# Reshaping a nanobody against holo-[acyl-carrier-protein] synthase

The target is a holo-[acyl-carrier-protein] synthase from Micrococcales, an enzyme that attaches the phosphopantetheine arm to acyl carrier protein. The site is mostly helical, with hydrophobic patches set among charged side chains, and is bordered by a strand and a loop.

Target sequence: MIRGIGIDVVNIERFAETIRRTPALVGRLFTAKESEGLTARSLAARFAAKEALAKALGAPGGLAWHDAVIEGGRGEPPVIRLTGTCADRAAQLGATRWHVSLTHDEPVAQAVVILEG

Starting nanobody: QVQLVESGGGSVQAGGSLRLSCAASGNTVSNYNMGWFRQAPGKEREGVAALLTSGGGTYYADSVKGRFTVSLDNAKNTVYLQMNSLKPEDTALYYCAAARGSGWLTLFEPPFYDYWGQGTQVTVSA

Structure prediction before any mutation:
């Protein structure tokens, strides 16, 4: 059964400018391992994935950015690992599995997240 | 492009109420995530309340839940912040801001807001 669906669209250039103006934001949004070696385009897509996940979880407030980590995406399908606040919320919704898909076509990056359980 | 002008600030005793207004021009507020932020002397600007675009809901910082209500009047192109049961800790310069896009986790993140008002002062005395 689907327990949640979320989608998000991010303007790549606008996102890149935002993190350029506020460099500390990268570490707030992503773990060091998560952001290591990624372009602004790749970071924008992963940001969209975290936003899509938050929407799929019903946007409860209080979700921590580092509790949803995007892995893969270099020749492998991306996956989301949930911990802490995000995992707790997923459990509240009865979700036991989750799926993410990322895409981009200038000027935007998009992500969709589906929770099932 | 939207211009935002806050009003309704003032001085009030603890327990009192104020309603802040954010009048917008140049574009329709329903096209934006709208946020209320505040900044007390010596502190960083913090998110207080937000309204998601296209009727996507309202969100509040824990410190103001149950006391503050954000709302939208499309006909007047104006966003309101009703502040009840005010406390001295609510003393701050209050800003209205607008963000393009449909971000959810960024509702209380100032760097993601594109347009800002000049602020209106709220002072709550004991």
């Amino acid at each position: 059964m689907i327990r949640g669906i979320g989608i998000d669209v991010v303007n790549i250039e606008r996102f890149a400018e935002t993190i350029r103006r506020t460099p500390a934001l990268v570490g707030r949004l992503f773990t060091a391992k998560e952001s290591e070696g990624l372009t602004a385009r790749s970071l924008a897509a992963r940001f969209a994935a975290k936003e899509a996940l938050a929407k799929a979880l019903g946007a409860p407030g209080g979700l921590a950015w580092h509790d949803a980590v995007i892995e893969g995406g270099r020749g492998e399908p991306p996956v989301i690992r949930l911990t802490g606040t995000c995992a707790d919320r997923a459990a509240q919704l009865g979700a036991t599995r989750w799926h993410v898909s990322l895409t981009h076509d200038e000027p935007v990056a998009q992500a969709v997240v589906i929770l099932e359980g | 492009q939207v211009q935002l002008v806050e009003s309704g600030g003032g001085s009030v005793q603890a327990g009192g109420s104020l309603r802040l207004s954010c009048a917008a021009s140049g574009n329709t507020v329903s096209n934006y995530n709208m946020g209320w932020f505040r900044q007390a002397p010596g502190k960083e600007r913090e998110g207080v309340a937000a309204l998601l675009t296209s009727g996507g809901g309202t969100y509040y910082a824990d410190s103001v839940k149950g006391r503050f209500t954000v709302s939208l009047d499309n006909a007047k192109n104006t966003v309101y912040l009703q502040m009840n049961s005010l406390k001295p800790e609510d003393t701050a310069l209050y800003y209205c801001a607008a963000a393009r896009g449909s971000g959810w986790l960024t509702l209380f993140e100032p760097p993601f807001y594109d347009y800002w008002g000049q602020g209106t002062q709220v002072t709550v005395s004991a």

Numbering runs sequentially along each chain, with no antibody scheme. The nanobody starts out binding mainly through CDR3, with Tyr59 of CDR2 resting on the target's Ala59. All structures and binding effects here are computed rather than measured, so they may be mistaken.

Each design alters the working design, the best so far, and is compared with it.

1. Q: Is Thr106→Ser predicted to enhance binding, harm it, or be neutral?
A: Enhance it. Like threonine, serine at this CDR3 position hydrogen-bonds to the target's Glu51 and touches Phe47 and Trp65. Nearby, binder Glu109 gains a hydrogen bond and packing with Trp65, while binder Trp104 shifts its hydrogen bond from the target's Ala59 backbone to Pro60. Dropping a methyl while keeping the hydroxyl may let the loop settle closer. Ser106 joins the working design.

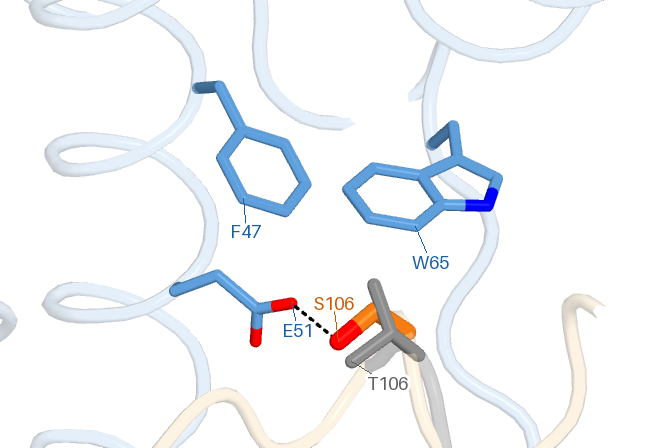
Thr106→Ser beside the target's Phe47, Glu51 and Trp65, with the old side chain gray, the new one orange and target residues blue. Here and below, any dashes link polar atoms that lie close in one sampled model; some don't hold up in repeat predictions, and the text doesn't count them.

2. Q: In short, what is the expected effect of Gly103→Ser on binding?
A: It is expected to diminish binding sharply. This CDR3 glycine only grazes the target's Asp8 and Glu51. Serine presses against Glu51, but its neighbor Ser102 loses hydrogen bonds to the target's Asp8 and Lys55. The loop probably needs glycine's small size or backbone freedom here, so glycine stays.

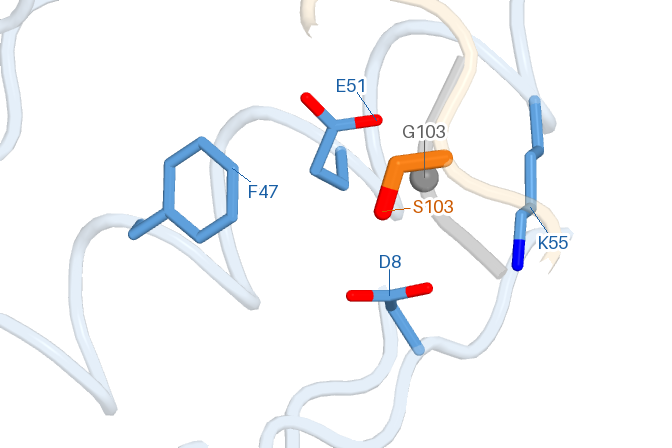
Gly103→Ser with the target's Asp8, Phe47, Glu51 and Lys55.

3. Q: Does Phe112→Tyr sacrifice predicted binding strength?
A: Yes, a great deal. Phe112 of CDR3 sits in a pocket formed by the target's Phe15, Thr18, Leu25, Leu29 and Phe47. With tyrosine, the complex cannot be modelled reliably. A hydroxyl is plausibly too bulky and polar for this greasy pocket. Phenylalanine stays.

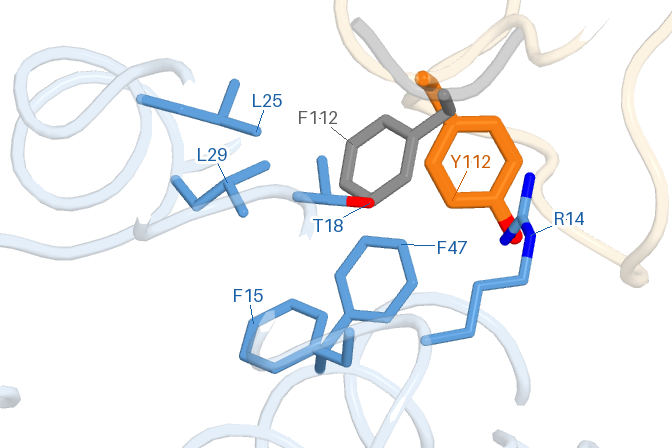
Phe112→Tyr among the target's Arg14, Phe15, Thr18, Leu25, Leu29 and Phe47.

4. Q: How would you classify the modelled effect of Arg100→Ile?
A: Strongly detrimental. Arg100 in CDR3 lies against the target's Arg14 despite their matching charges. Isoleucine removes the repulsion and makes a backbone hydrogen bond to Arg14, but binder Ser102 lets go of the target's Asp8 and Lys55. A branched hydrophobic residue may unsettle this polar stretch. The change is dropped.

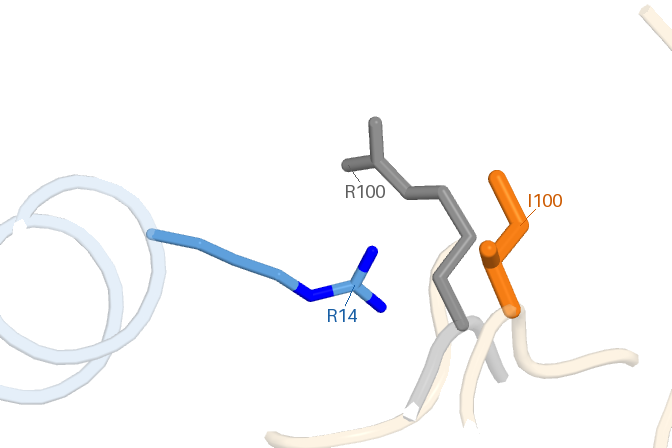
Arg100→Ile next to the target's Arg14.

5. Q: What should we expect Pro110→Ala to do to binding?
A: It is expected to have little effect. Neither residue makes lasting contact with the target, and neighboring contacts shift only a little. CDR3 apparently does not depend on proline's rigidity here. The working design is unchanged.

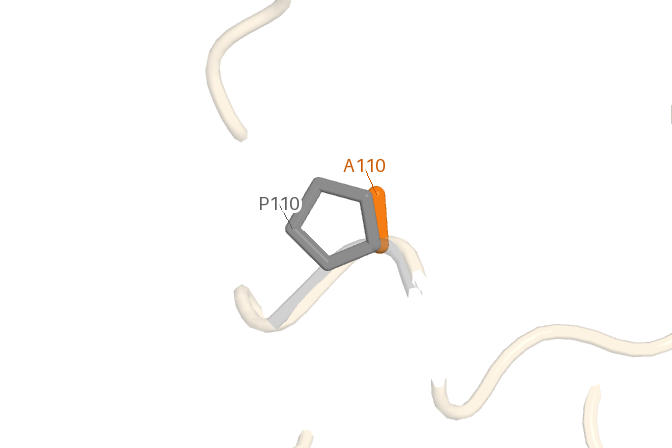
Pro110→Ala, with no target residue close enough to draw.

6. Q: Does Gly57→Ile cost any predicted strength?
A: No, predicted strength improves. Glycine at this CDR2 position makes no lasting contact, whereas isoleucine reaches the target's Ala59. CDR3 loses some packing, but Ser102 and Gly103 gain hydrogen bonds to the target's strand, at Val9 and Asp8 respectively. Either the added hydrophobic surface or this reseating could account for the gain. Ile57 is carried forward.

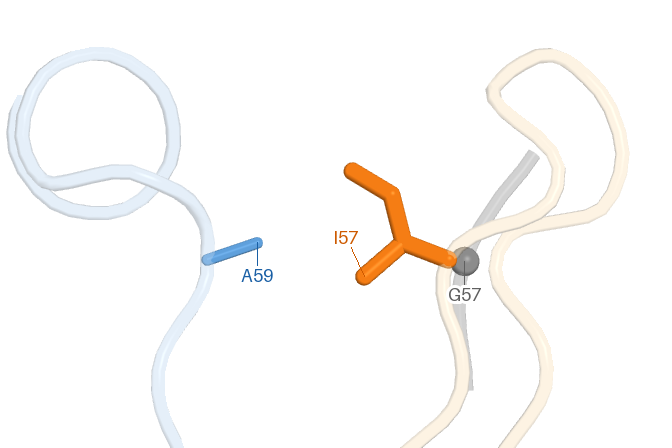
Gly57→Ile beside the target's Ala59.

7. Q: Is Pro111→Met enhancing, neutral or detrimental in the prediction?
A: Detrimental, by a wide margin. This CDR3 proline touches the target's Thr22, and methionine extends to Leu25 and Arg28 as well, while binder Ile57 loses the target's Ala59. The contacts do not readily explain so large a drop, though a long side chain may crowd the helix. Proline stays.

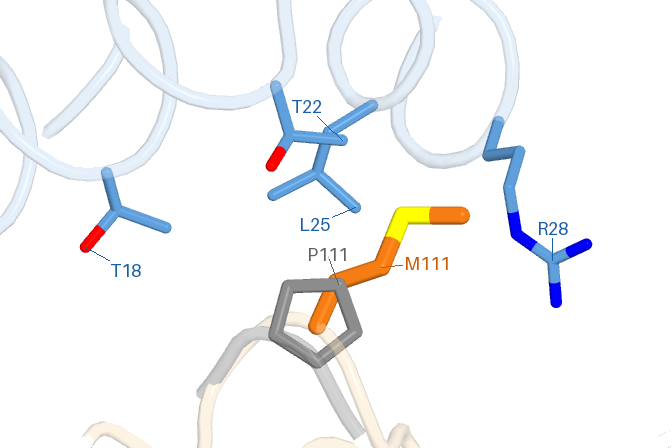
Pro111→Met with the target's Thr18, Thr22, Leu25 and Arg28.

8. Q: Briefly, how is Trp104→Val expected to affect binding?
A: Hardly at all. This CDR3 tryptophan packs and hydrogen-bonds at the target's Ala59 and Pro60. Valine keeps the backbone hydrogen bond to Glu51 and leans on Lys55 and Ala59. The binder's new bonds to the strand disappear, but its Tyr59 engages the target's Ala59, perhaps compensating. The change is not adopted.

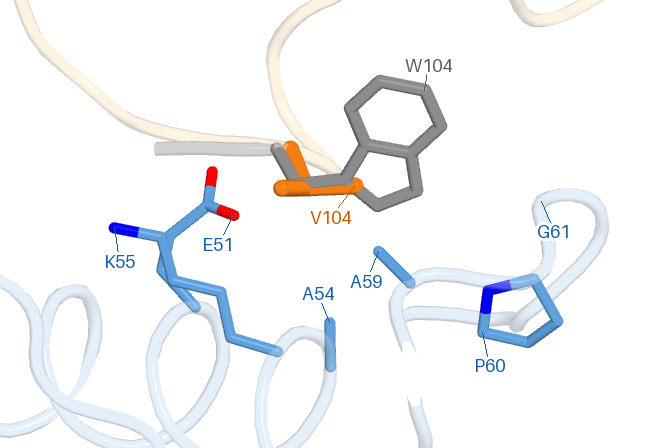
Trp104→Val with the target's Glu51, Ala54, Lys55, Ala59, Pro60 and Gly61.

9. Q: Does Trp104→Val + Pro110→Glu + Tyr113→Ile give up predicted strength?
A: No, the prediction improves. Of these CDR3 positions, 110 and 113 have no lasting target contact before or after, and Val104 retains only the backbone bond to the target's Glu51. In CDR2, Tyr59 now packs against the target's Ala59 and Pro60, where tryptophan lay, and Ile57 moves to the target's Lys55. Valine alone was neutral, so the other changes seem to matter, but their shares cannot be separated. All three enter the working design.

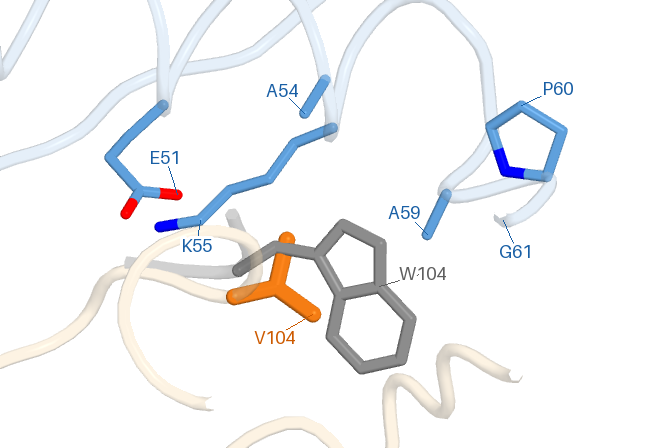
Trp104→Val within the combined design, with the target's Glu51, Ala54, Lys55, Ala59, Pro60 and Gly61.

10. Q: How does the modelled effect of Ile57→Leu + Ser102→Asn + Pro111→Thr classify?
A: Strongly detrimental. Leu57 trades the target's Lys55 for Ala59. Asn102 loses serine's hydrogen bonds to the target's Asp8 and Val9, and Thr111 swaps a backbone bond to Arg21 for a bond to Arg28. The binder's Tyr59 and framework Lys65 also lose contacts with the target's loop. Losing the strand bonds may contribute, but no single change can be blamed, and none is kept.

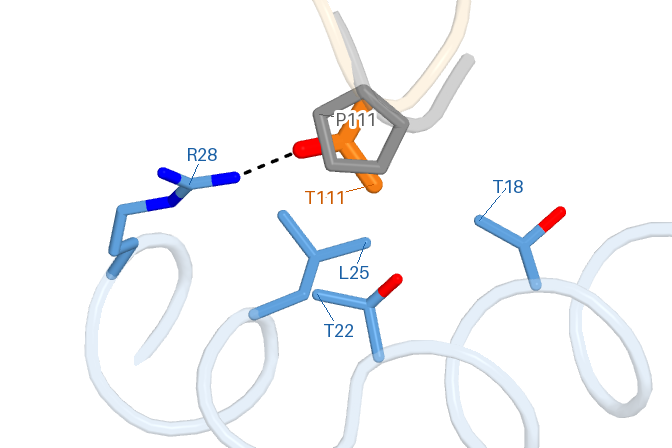
Pro111→Thr within the combined design, with the target's Thr18, Thr22, Leu25 and Arg28.

11. Q: What is the expected effect of Pro111→Ala?
A: Binding is expected to stay about the same. Alanine keeps proline's packing against the target's Thr22 and Leu25, though the backbone bond to Arg21 goes. Set beside methionine, this suggests that compactness matters more than the ring. Proline remains.

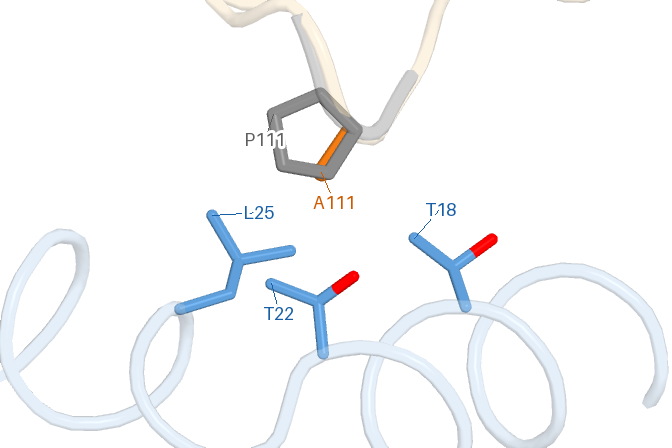
Pro111→Ala near the target's Thr18, Thr22 and Leu25.

12. Q: Does Ile57→Val sacrifice predicted strength?
A: No, it is roughly preserved. Isoleucine rests on the target's Lys55, while the shorter valine just brushes Ala59. The Lys55 contact therefore looks dispensable, and either branched side chain serves. Isoleucine is retained.

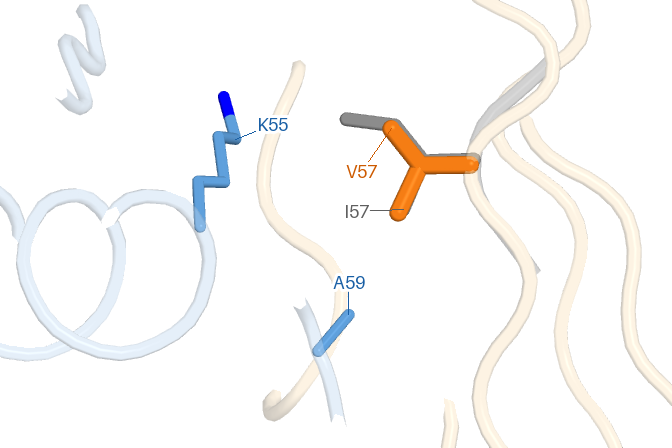
Ile57→Val near the target's Lys55 and Ala59.

13. Q: Is Arg100→Glu predicted to be enhancing, neutral or detrimental?
A: Neutral. Reversing the charge might seem ideal beside the target's Arg14, but glutamate scarcely reaches it and forms no salt bridge. Binder Ser102 and Gly103 lose backbone bonds to the target's Lys55 and Asp8, respectively. Given the isoleucine result, a flexible polar side chain seems more important than the sign of its charge. Arginine stays.

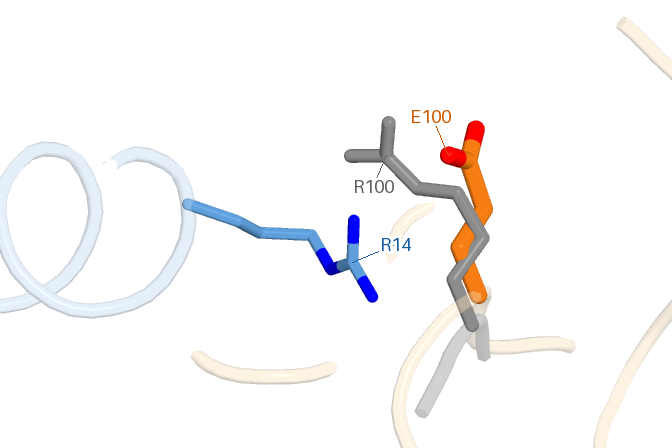
Arg100→Glu next to the target's Arg14.

14. Q: What is Leu105→Val expected to do?
A: Leave binding much as it is. This CDR3 leucine packs against the target's Glu51, Ala54, Leu63 and Trp65. Valine keeps just the Trp65 packing and the backbone bond to Glu51, while binder Ser106 regains contact with Trp65. That smaller footprint appears sufficient. Leucine stays.

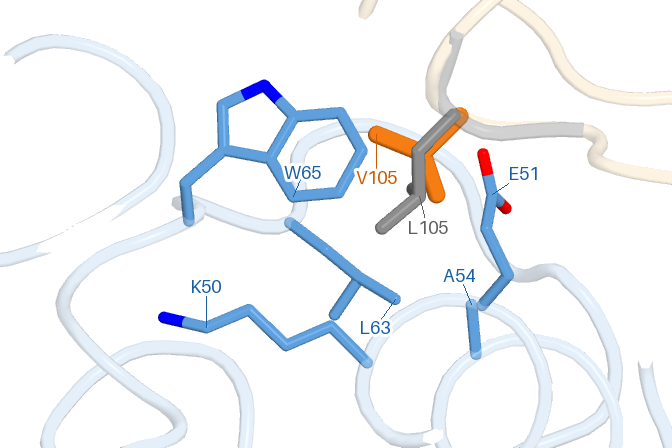
Leu105→Val with the target's Lys50, Glu51, Ala54, Leu63 and Trp65.

15. Q: Does Leu52→Tyr cost predicted strength?
A: Yes, the modelled binding weakens. This CDR2 leucine is barely within reach of the target's Lys55, whereas tyrosine packs against it and forms a hydrogen bond. Binder Tyr59 loses its packing on the target's Leu63, but that also happened harmlessly with Pro111→Ala, so the contacts leave the decline unexplained. The change is dropped.

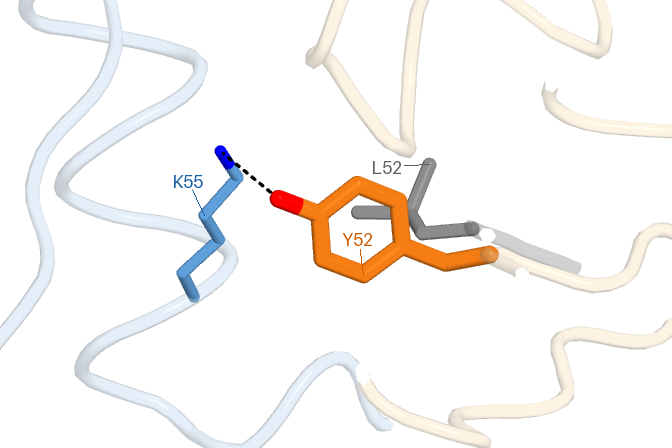
Leu52→Tyr beside the target's Lys55.

The best design overall is design 9, carrying Gly57→Ile + Trp104→Val + Thr106→Ser + Pro110→Glu + Tyr113→Ile. It is predicted to bind far better than the starting nanobody, with a confidently modelled interface.

Final nanobody: QVQLVESGGGSVQAGGSLRLSCAASGNTVSNYNMGWFRQAPGKEREGVAALLTSGGITYYADSVKGRFTVSLDNAKNTVYLQMNSLKPEDTALYYCAAARGSGVLSLFEEPFIDYWGQGTQVTVSA

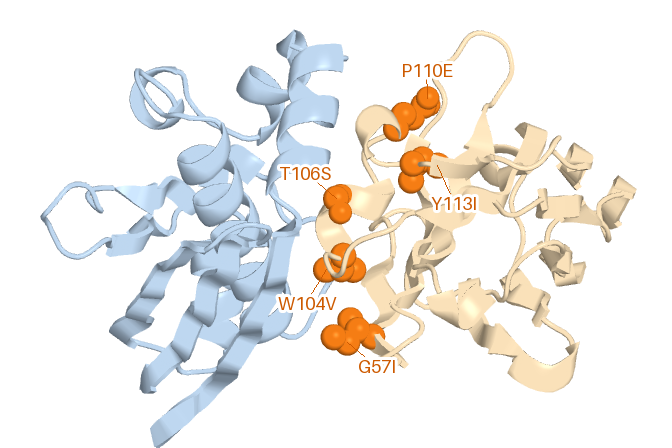
The final complex, with the target pale blue, the binder pale orange and side chains that differ from the start as orange spheres.

What does this target want? The predictions favor a CDR3 anchored by phenylalanine at 112, in the hydrophobic pocket around the target's Phe15, Leu25, Leu29 and Phe47. They favor binder Ser102 and Gly103 against the target's Asp8–Val9 strand, and the backbone of binder residues 104–106 bonded to the target's Glu51, with an aliphatic side chain at 105 and serine at 106. Binder Glu109 pairs with the target's Arg28 and Trp65, although it was never varied.

Around this core, they favor a compact residue at binder position 111, a flexible polar one at 100, and isoleucine or valine at 57. Valine suffices at 104, with binder Tyr59 covering the target's Ala59–Leu63 loop. They disfavor tyrosine at 112 or 52, serine at 103, isoleucine at 100 and methionine at 111, even where the new side chain touches more of the target.